The binder covered a largely helical surface of CasB/Cse2, a type I-E CRISPR-associated protein from an unclassified Variovorax. Small and nonpolar side chains made up much of this surface, alongside polar groups and neighbouring loops. All structures and binding outcomes described here came from computation rather than measurement.

Target sequence: MTPPNPSLSAANIVVSAIFALKASRNPEYFRLRRGSEALHAMFEPTFPQTRQALSAAGHRVRDENLACALLLLPHVGQGKASLGQALGDKKHPYSALRFQQLVTAEGPEELFTHVHRAIRFVEGQVSPFSIADLALNWTEGYADVLRKRLVADYHSVKLTAA

Starting binder, a 70-residue minibinder: MKKKNYTEKEKKDFKSLAKAAAEIYVNIAGIKDEKKAKKLKKKFSEIADESIENGLSLEDFLEKLYKYLE

Folding the sequences together gives this model.
Amino acid sequence: MTPPNPSLSAANIVVSAIFALKASRNPEYFRLRRGSEALHAMFEPTFPQTRQALSAAGHRVRDENLACALLLLPHVGQGKASLGQALGDKKHPYSALRFQQLVTAEGPEELFTHVHRAIRFVEGQVSPFSIADLALNWTEGYADVLRKRLVADYHSVKLTAA
Amino acid sequence: MKKKNYTEKEKKDFKSLAKAAAEIYVNIAGIKDEKKAKKLKKKFSEIADESIENGLSLEDFLEKLYKYLE
């Protein structure tokens, strides 16, 4: 099995869906932006459309994680930094207590609460691809990988080549 | 960050992303006119070619597509 094409990653697909809603001024975009619970995302027509696009590209994403991504991305601007990098900004760092609460979140519903607050702190100046990757993959089997990456980025520690 | 010349596989990745992004937009924007959809797909492919030539990252290319749609 060859690895998936990077251009067809789950994060790229979900970011593309939100970009398309915004660009077309679809009312779903504004409803997602106001939403705070998984059902708010799951009832939007974009949810099954995006799930189908993910499935067609060979991605299996849990409904709760997809909902988390769709609810967070309307708050994200066009920044380039990872969430950890943005929160670890030397001039205006996100508080260590709030960062710890984010990193220790259990499941995508708790993650949404803390990342939503963090995105507001950085005024949306964070990579949408970083946010999508975080939300989509915050699972029992993978979240620890993401936690380690967040911590390293927050402290401006470069990961050694693996 | 600057990117240099892309391999043929990387160029194919840009073109695949352009096609996927156009299909997603057509569905979400409710574009039912096949002529309009084909024109959009062609434009996205042209932006991918330009992005390859300019050495843009895949993420920068996607953002460029988004700005074109605005």

The binder met the target with its first and third helices. At each step, a script made replacements in the parent, the best design up to that point, and the variant was compared with that parent.

## Step 1: D13S/D60E/L62R

D13S/D60E/L62R ranked far below the starting design, which remained the parent. Binder D13 had hydrogen-bonded to target S7 through a backbone group, D60 had formed a salt bridge with target K80, and L62 had rested against target N12 and F129. The variant could not be placed reliably. Arginine may have suited the partly nonpolar site poorly, but its effect was not isolated.

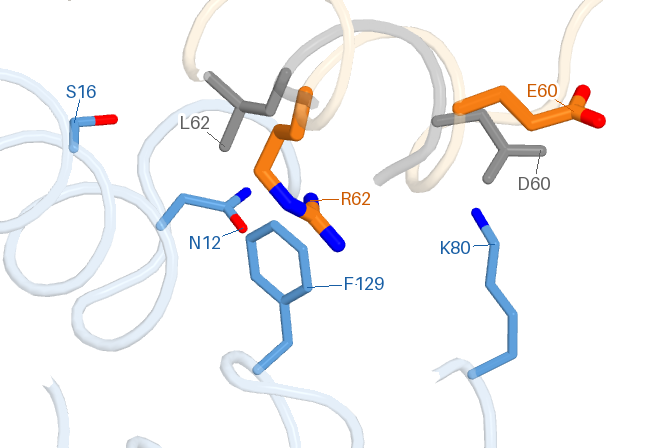
L62R and D60E overlaid on the parent's pose near target N12, K80 and F129, with old side chains gray, new ones orange and target residues blue. In every panel, a dashed line is a polar contact in that particular model; the text goes by what most predictions agree on, which may be fewer bonds.

## Step 2: D13W/N27H/I28N

D13W/N27H/I28N was predicted to impair binding severely, and left the binder's position uncertain. Besides altering the contact with target S7 and a marginal one with target Q49, it removed binder I28, which had covered target A17, A20 and L21. Polar asparagine was plausibly a poor substitute there, although any of the replacements could have contributed.

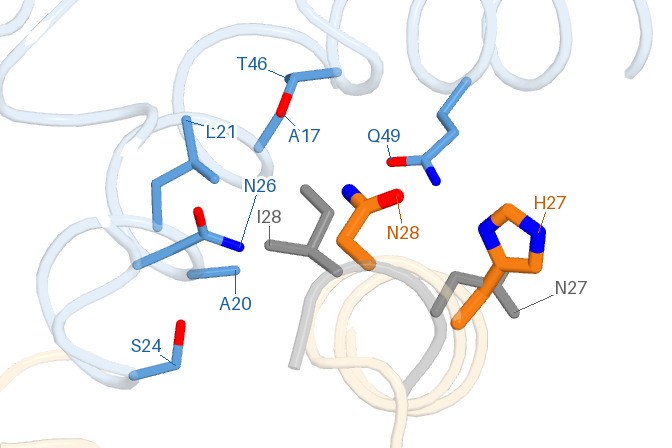
I28N and N27H overlaid on the parent's pose near target A17, A20, L21 and Q49.

## Step 3: I24Y

I24Y underperformed in silico. In the first helix, binder I24 had lain against target S16 and A17, whereas tyrosine gave no dependable binding arrangement. Its rigid ring was probably too large for this spot.

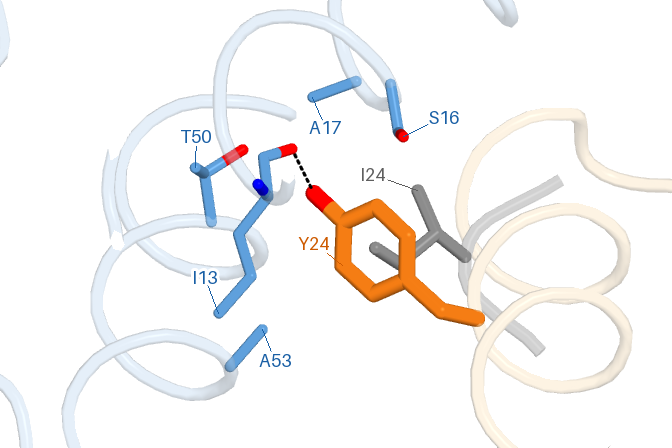
I24Y beside target I13, S16, A17 and A53.

## Step 4: K9T/E59N/E63K

K9T/E59N/E63K ranked much lower, with no convincing model of the complex. Binder K9 had only grazed target P6, but E59 had contacted target F129 and E63 had paired with target K80. Turning that salt bridge into a meeting of like charges was a likely, though unisolated, cause.

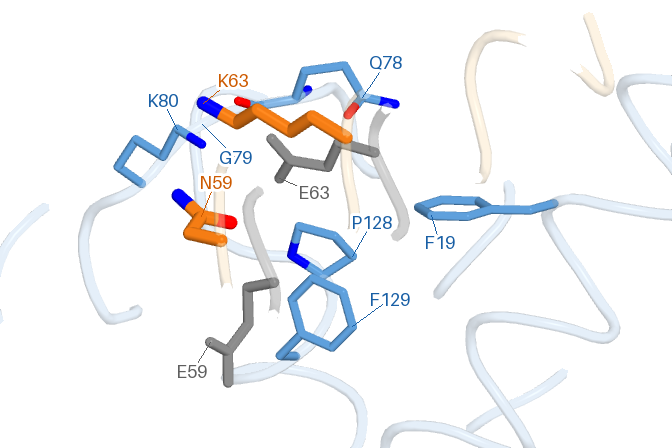
E59N and E63K overlaid on the parent's pose near target K80 and F129.

## Step 5: S16K/L62F/L69R

S16K/L62F/L69R was expected to hurt binding badly. Binder S16 had skimmed the target's N-terminal region, L62 had met target N12 and F129, and L69 had touched target A23. Crowding or the added positive charge might have been responsible, but without a trustworthy complex they could not be told apart.

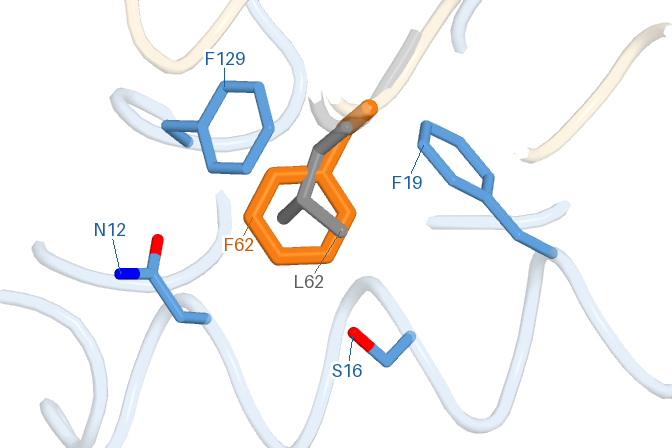
L62F overlaid on the parent's pose near target N12, F19 and F129.

## Step 6: L62V

L62V outperformed the starting design in silico and became the parent. In the third helix, leucine had contacted target N12 and F129; valine kept F129 and met F19 in place of N12. A compact nonpolar side chain apparently fitted better against these aromatic rings.

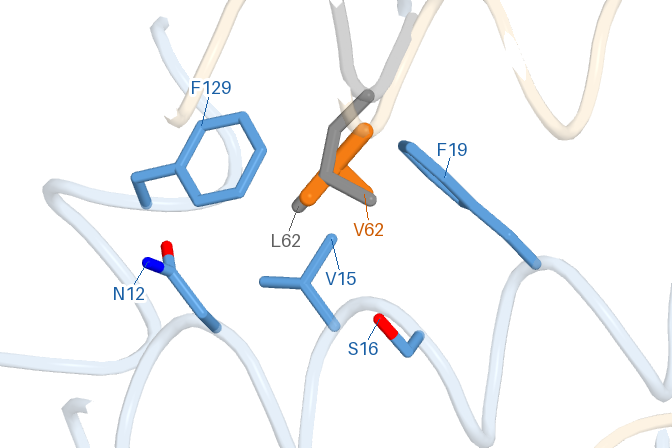
L62V beside target N12, F19 and F129.

## Step 7: I24L

I24L was predicted to improve binding greatly and was carried forward. Isoleucine had touched target S16, A17 and A53, while leucine touched A17 and A53, so the contacts alone did not explain the gain. Leucine branches farther from the backbone and is more favourable in helices, which may have eased the fit.

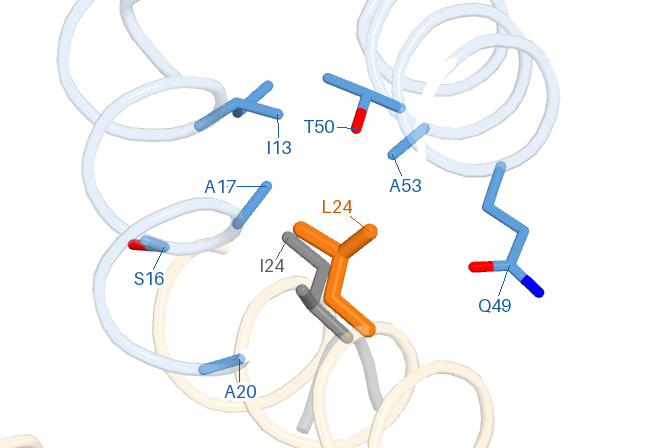
I24L among target I13, S16, A17 and A53.

## Step 8: A29Q

A29Q ranked far lower than the parent. Binder A29 had scarcely reached target S24, and glutamine formed a hydrogen bond to it, while binder N27 gained a backbone hydrogen bond with target Q49. However, binder Y25 lost target S24, and binder I28 lost both target A20 and its backbone hydrogen bond with target N26. The longer side chain seemed to have unseated its neighbours, at a cost the new bonds did not repay.

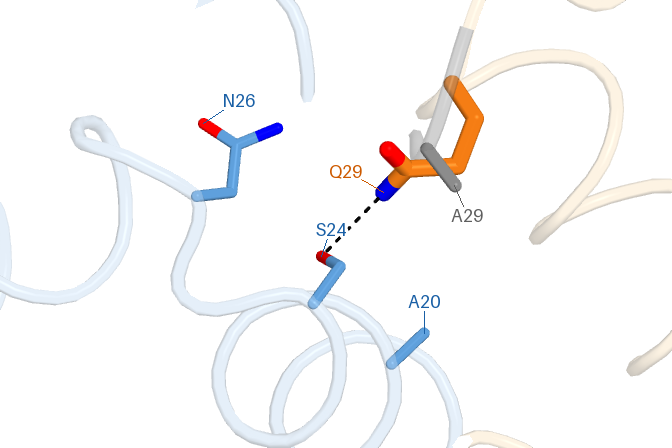
A29Q beside target A20, S24 and N26.

## Step 9: L24V

L24V underperformed by a wide margin in silico. Binder L24 had reached target A17 and A53, but with valine no reliable complex emerged. Shorter and branched near the backbone, valine probably could not fill the same space.

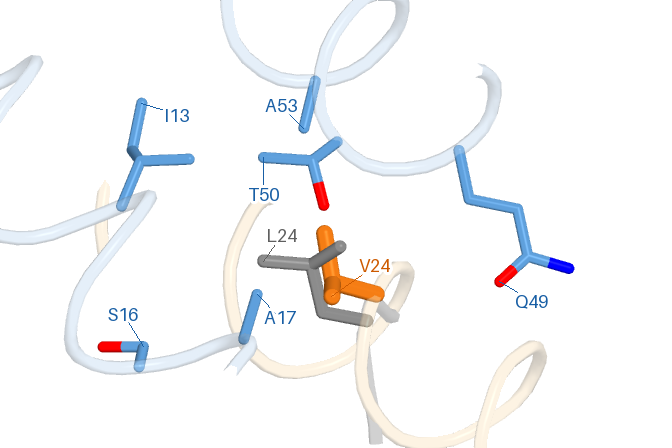
L24V among target I13, A17, T50 and A53.

## Step 10: L17N/L24Y/A29N

A large loss of binding was predicted for L17N/L24Y/A29N, whose placement was unresolved. Binder L17 had lain against target L8 and N12, L24 against target A17 and A53, and A29 just beside target S24. The result agreed with the earlier trials of tyrosine at 24 and a larger amide at 29, without singling out a cause.

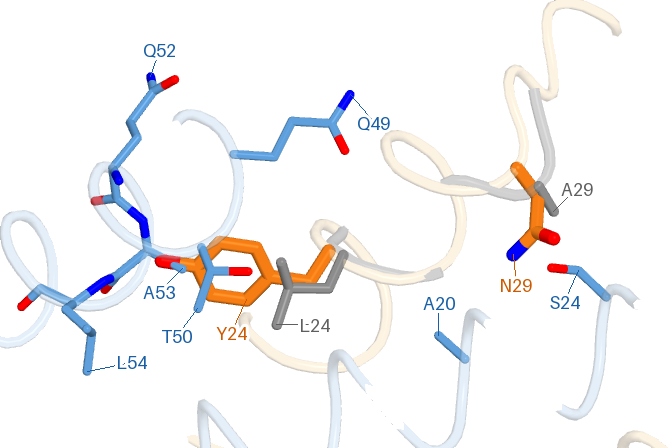
L24Y and A29N overlaid on the parent's pose near target S24, T50 and A53.

## Step 11: E59H

E59H was expected to hurt binding and was not kept. Both glutamate and histidine contacted target F129, so the contacts offered no explanation. The negative charge or flexibility of glutamate may have mattered.

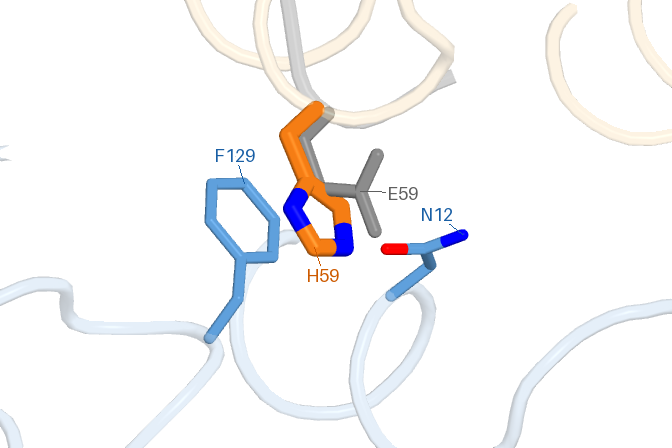
E59H beside target N12 and F129.

## Step 12: L24A/Y25F/E63S

L24A/Y25F/E63S ranked far beneath the parent and lacked a credible binding mode. It shortened the binder leucine facing target A17 and A53, removed the hydroxyl from the tyrosine lying on target A20 and S24, and took away the acid paired with target K80. Lost nonpolar bulk and lost charge were both plausible causes.

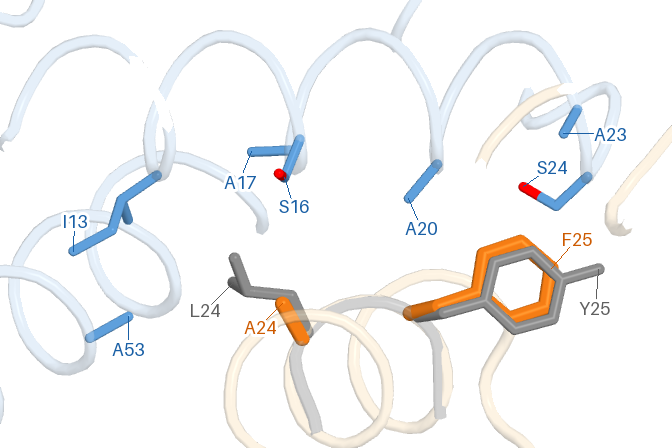
L24A and Y25F overlaid on the parent's pose near target A17, A20, S24 and A53.

## Step 13: E23F/L58Q/Y66F

E23F/L58Q/Y66F ranked higher and became the parent. Binder E23 had made no consistent contact, whereas F23 lay across target Q49, Q52 and A53. Binder L58 had only brushed target N12, whereas Q58 hydrogen-bonded to it and touched target L8. Binder Y66 had met target F19, K22 and A23, and F66 shifted to target S16, F19 and A20.

Binder L17, A20 and L24 also gained contact with target I13, while binder L69 left target A23. Broader nonpolar coverage and a well-matched amide could both have helped, but no replacement could be credited individually.

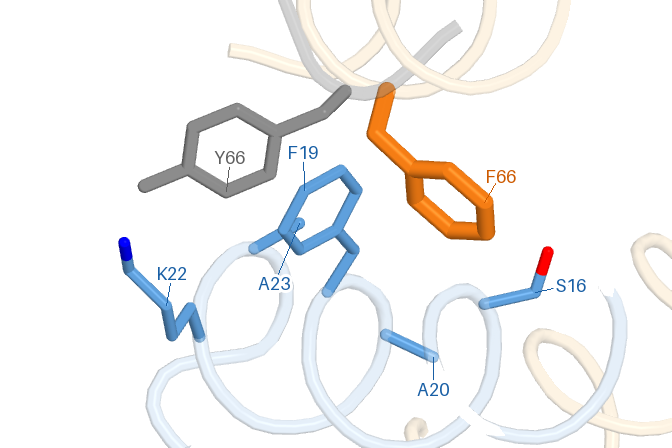
Y66F beside target S16, F19, A20, K22 and A23.

## Step 14: K35E

K35E left predicted binding essentially unchanged, and the parent was retained. Neither side chain at this position in the binder's second helix engaged the target consistently, which probably explained the tolerance for charge reversal.

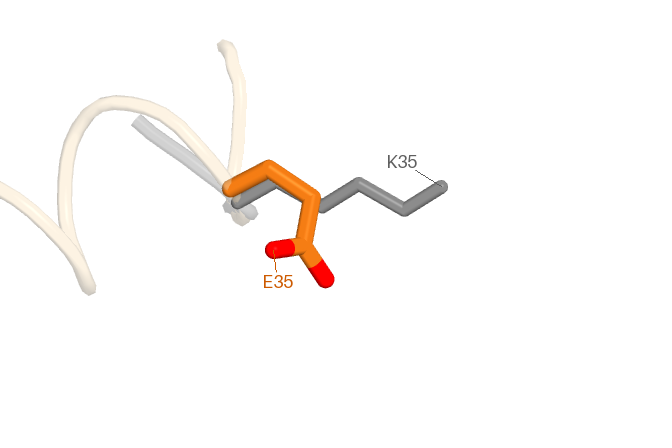
K35E, with no target residue close enough to be drawn.

## Step 15: L17I/L24I/F66H

L17I/L24I/F66H underperformed in silico and was dropped. At binder position 17, contact with target I13 gave way to S9, while N12 was kept. Binder I24 retained target A17, T50 and A53 but lost I13, S16 and Q49. Binder H66 held target F19 but not S16 or A20, and binder I28 left target A17. The thinner packing was consistent with the preference for leucine at 24, though the other replacements may have shared the cost.

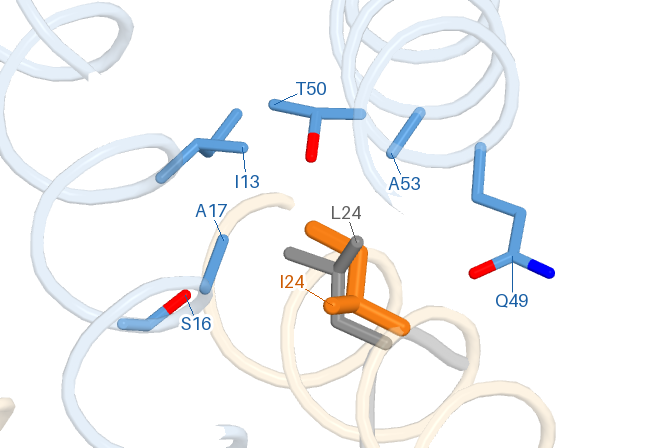
L24I among target I13, S16, A17, Q49, T50 and A53.

## Step 16: K12E

K12E ranked about level with the parent and was not adopted. Although it lay in the binder's first helix, this position made no lasting target contact as either lysine or glutamate, so its charge apparently mattered little.

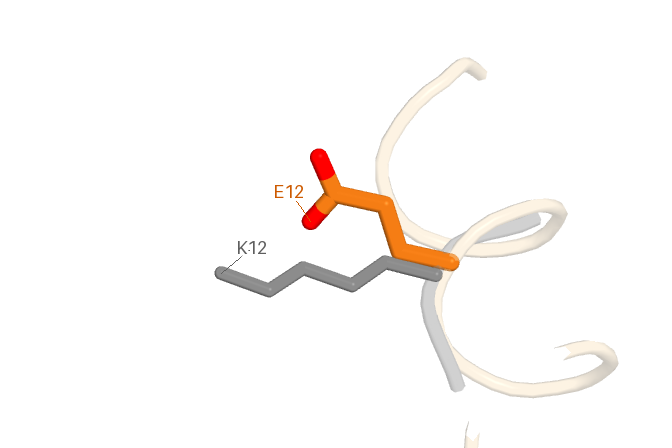
K12E, with no target residue near enough to be shown.

## The resulting design and the target's preferences

The best design came from step 13 and carried E23F/I24L/L58Q/L62V/Y66F. It ranked far above the starting binder, and its interface was predicted with confidence.

Final binder sequence: MKKKNYTEKEKKDFKSLAKAAAFLYVNIAGIKDEKKAKKLKKKFSEIADESIENGLSQEDFVEKLFKYLE

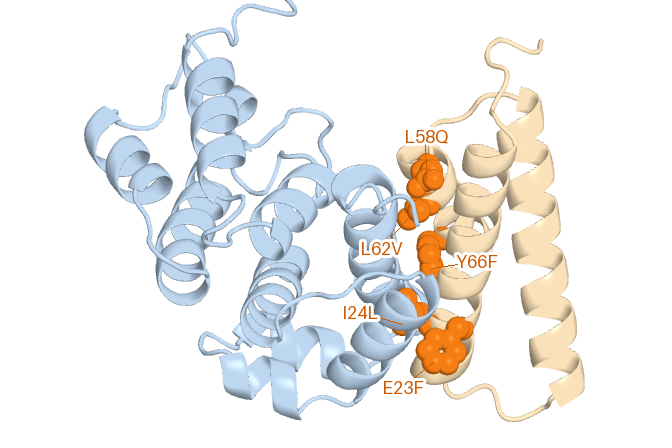
The whole final complex, with the target pale blue, the binder pale orange and side chains that differ from the start as orange spheres.

The predictions favoured a nonpolar face on the binder's first helix, centred on leucine at 24, which sat among target I13, S16, A17, Q49, T50 and A53. Around it, binder L17 and A20 met target I13, F23 covered the target's Q49–A53 region, Y25 met target A20, and I28 spanned target A17, A20 and L21, with a backbone hydrogen bond to N26.

On the third helix, they favoured compact valine at 62, against target N12, F19 and F129, and glutamate over histidine at 59. The best design also offered an amide at 58 to target N12, a nonpolar ring at 66 to target F19, and acids at 60 and 63 to target K80. These last features, like F23, were only tested in combinations.

The predictions argued against tyrosine or β-branched side chains at binder position 24, and against enlarging A29 to glutamine for a hydrogen bond at the expense of neighbouring packing. More tentatively, they disfavoured a polar residue at 28, bulk at 62 and a positive charge facing target K80.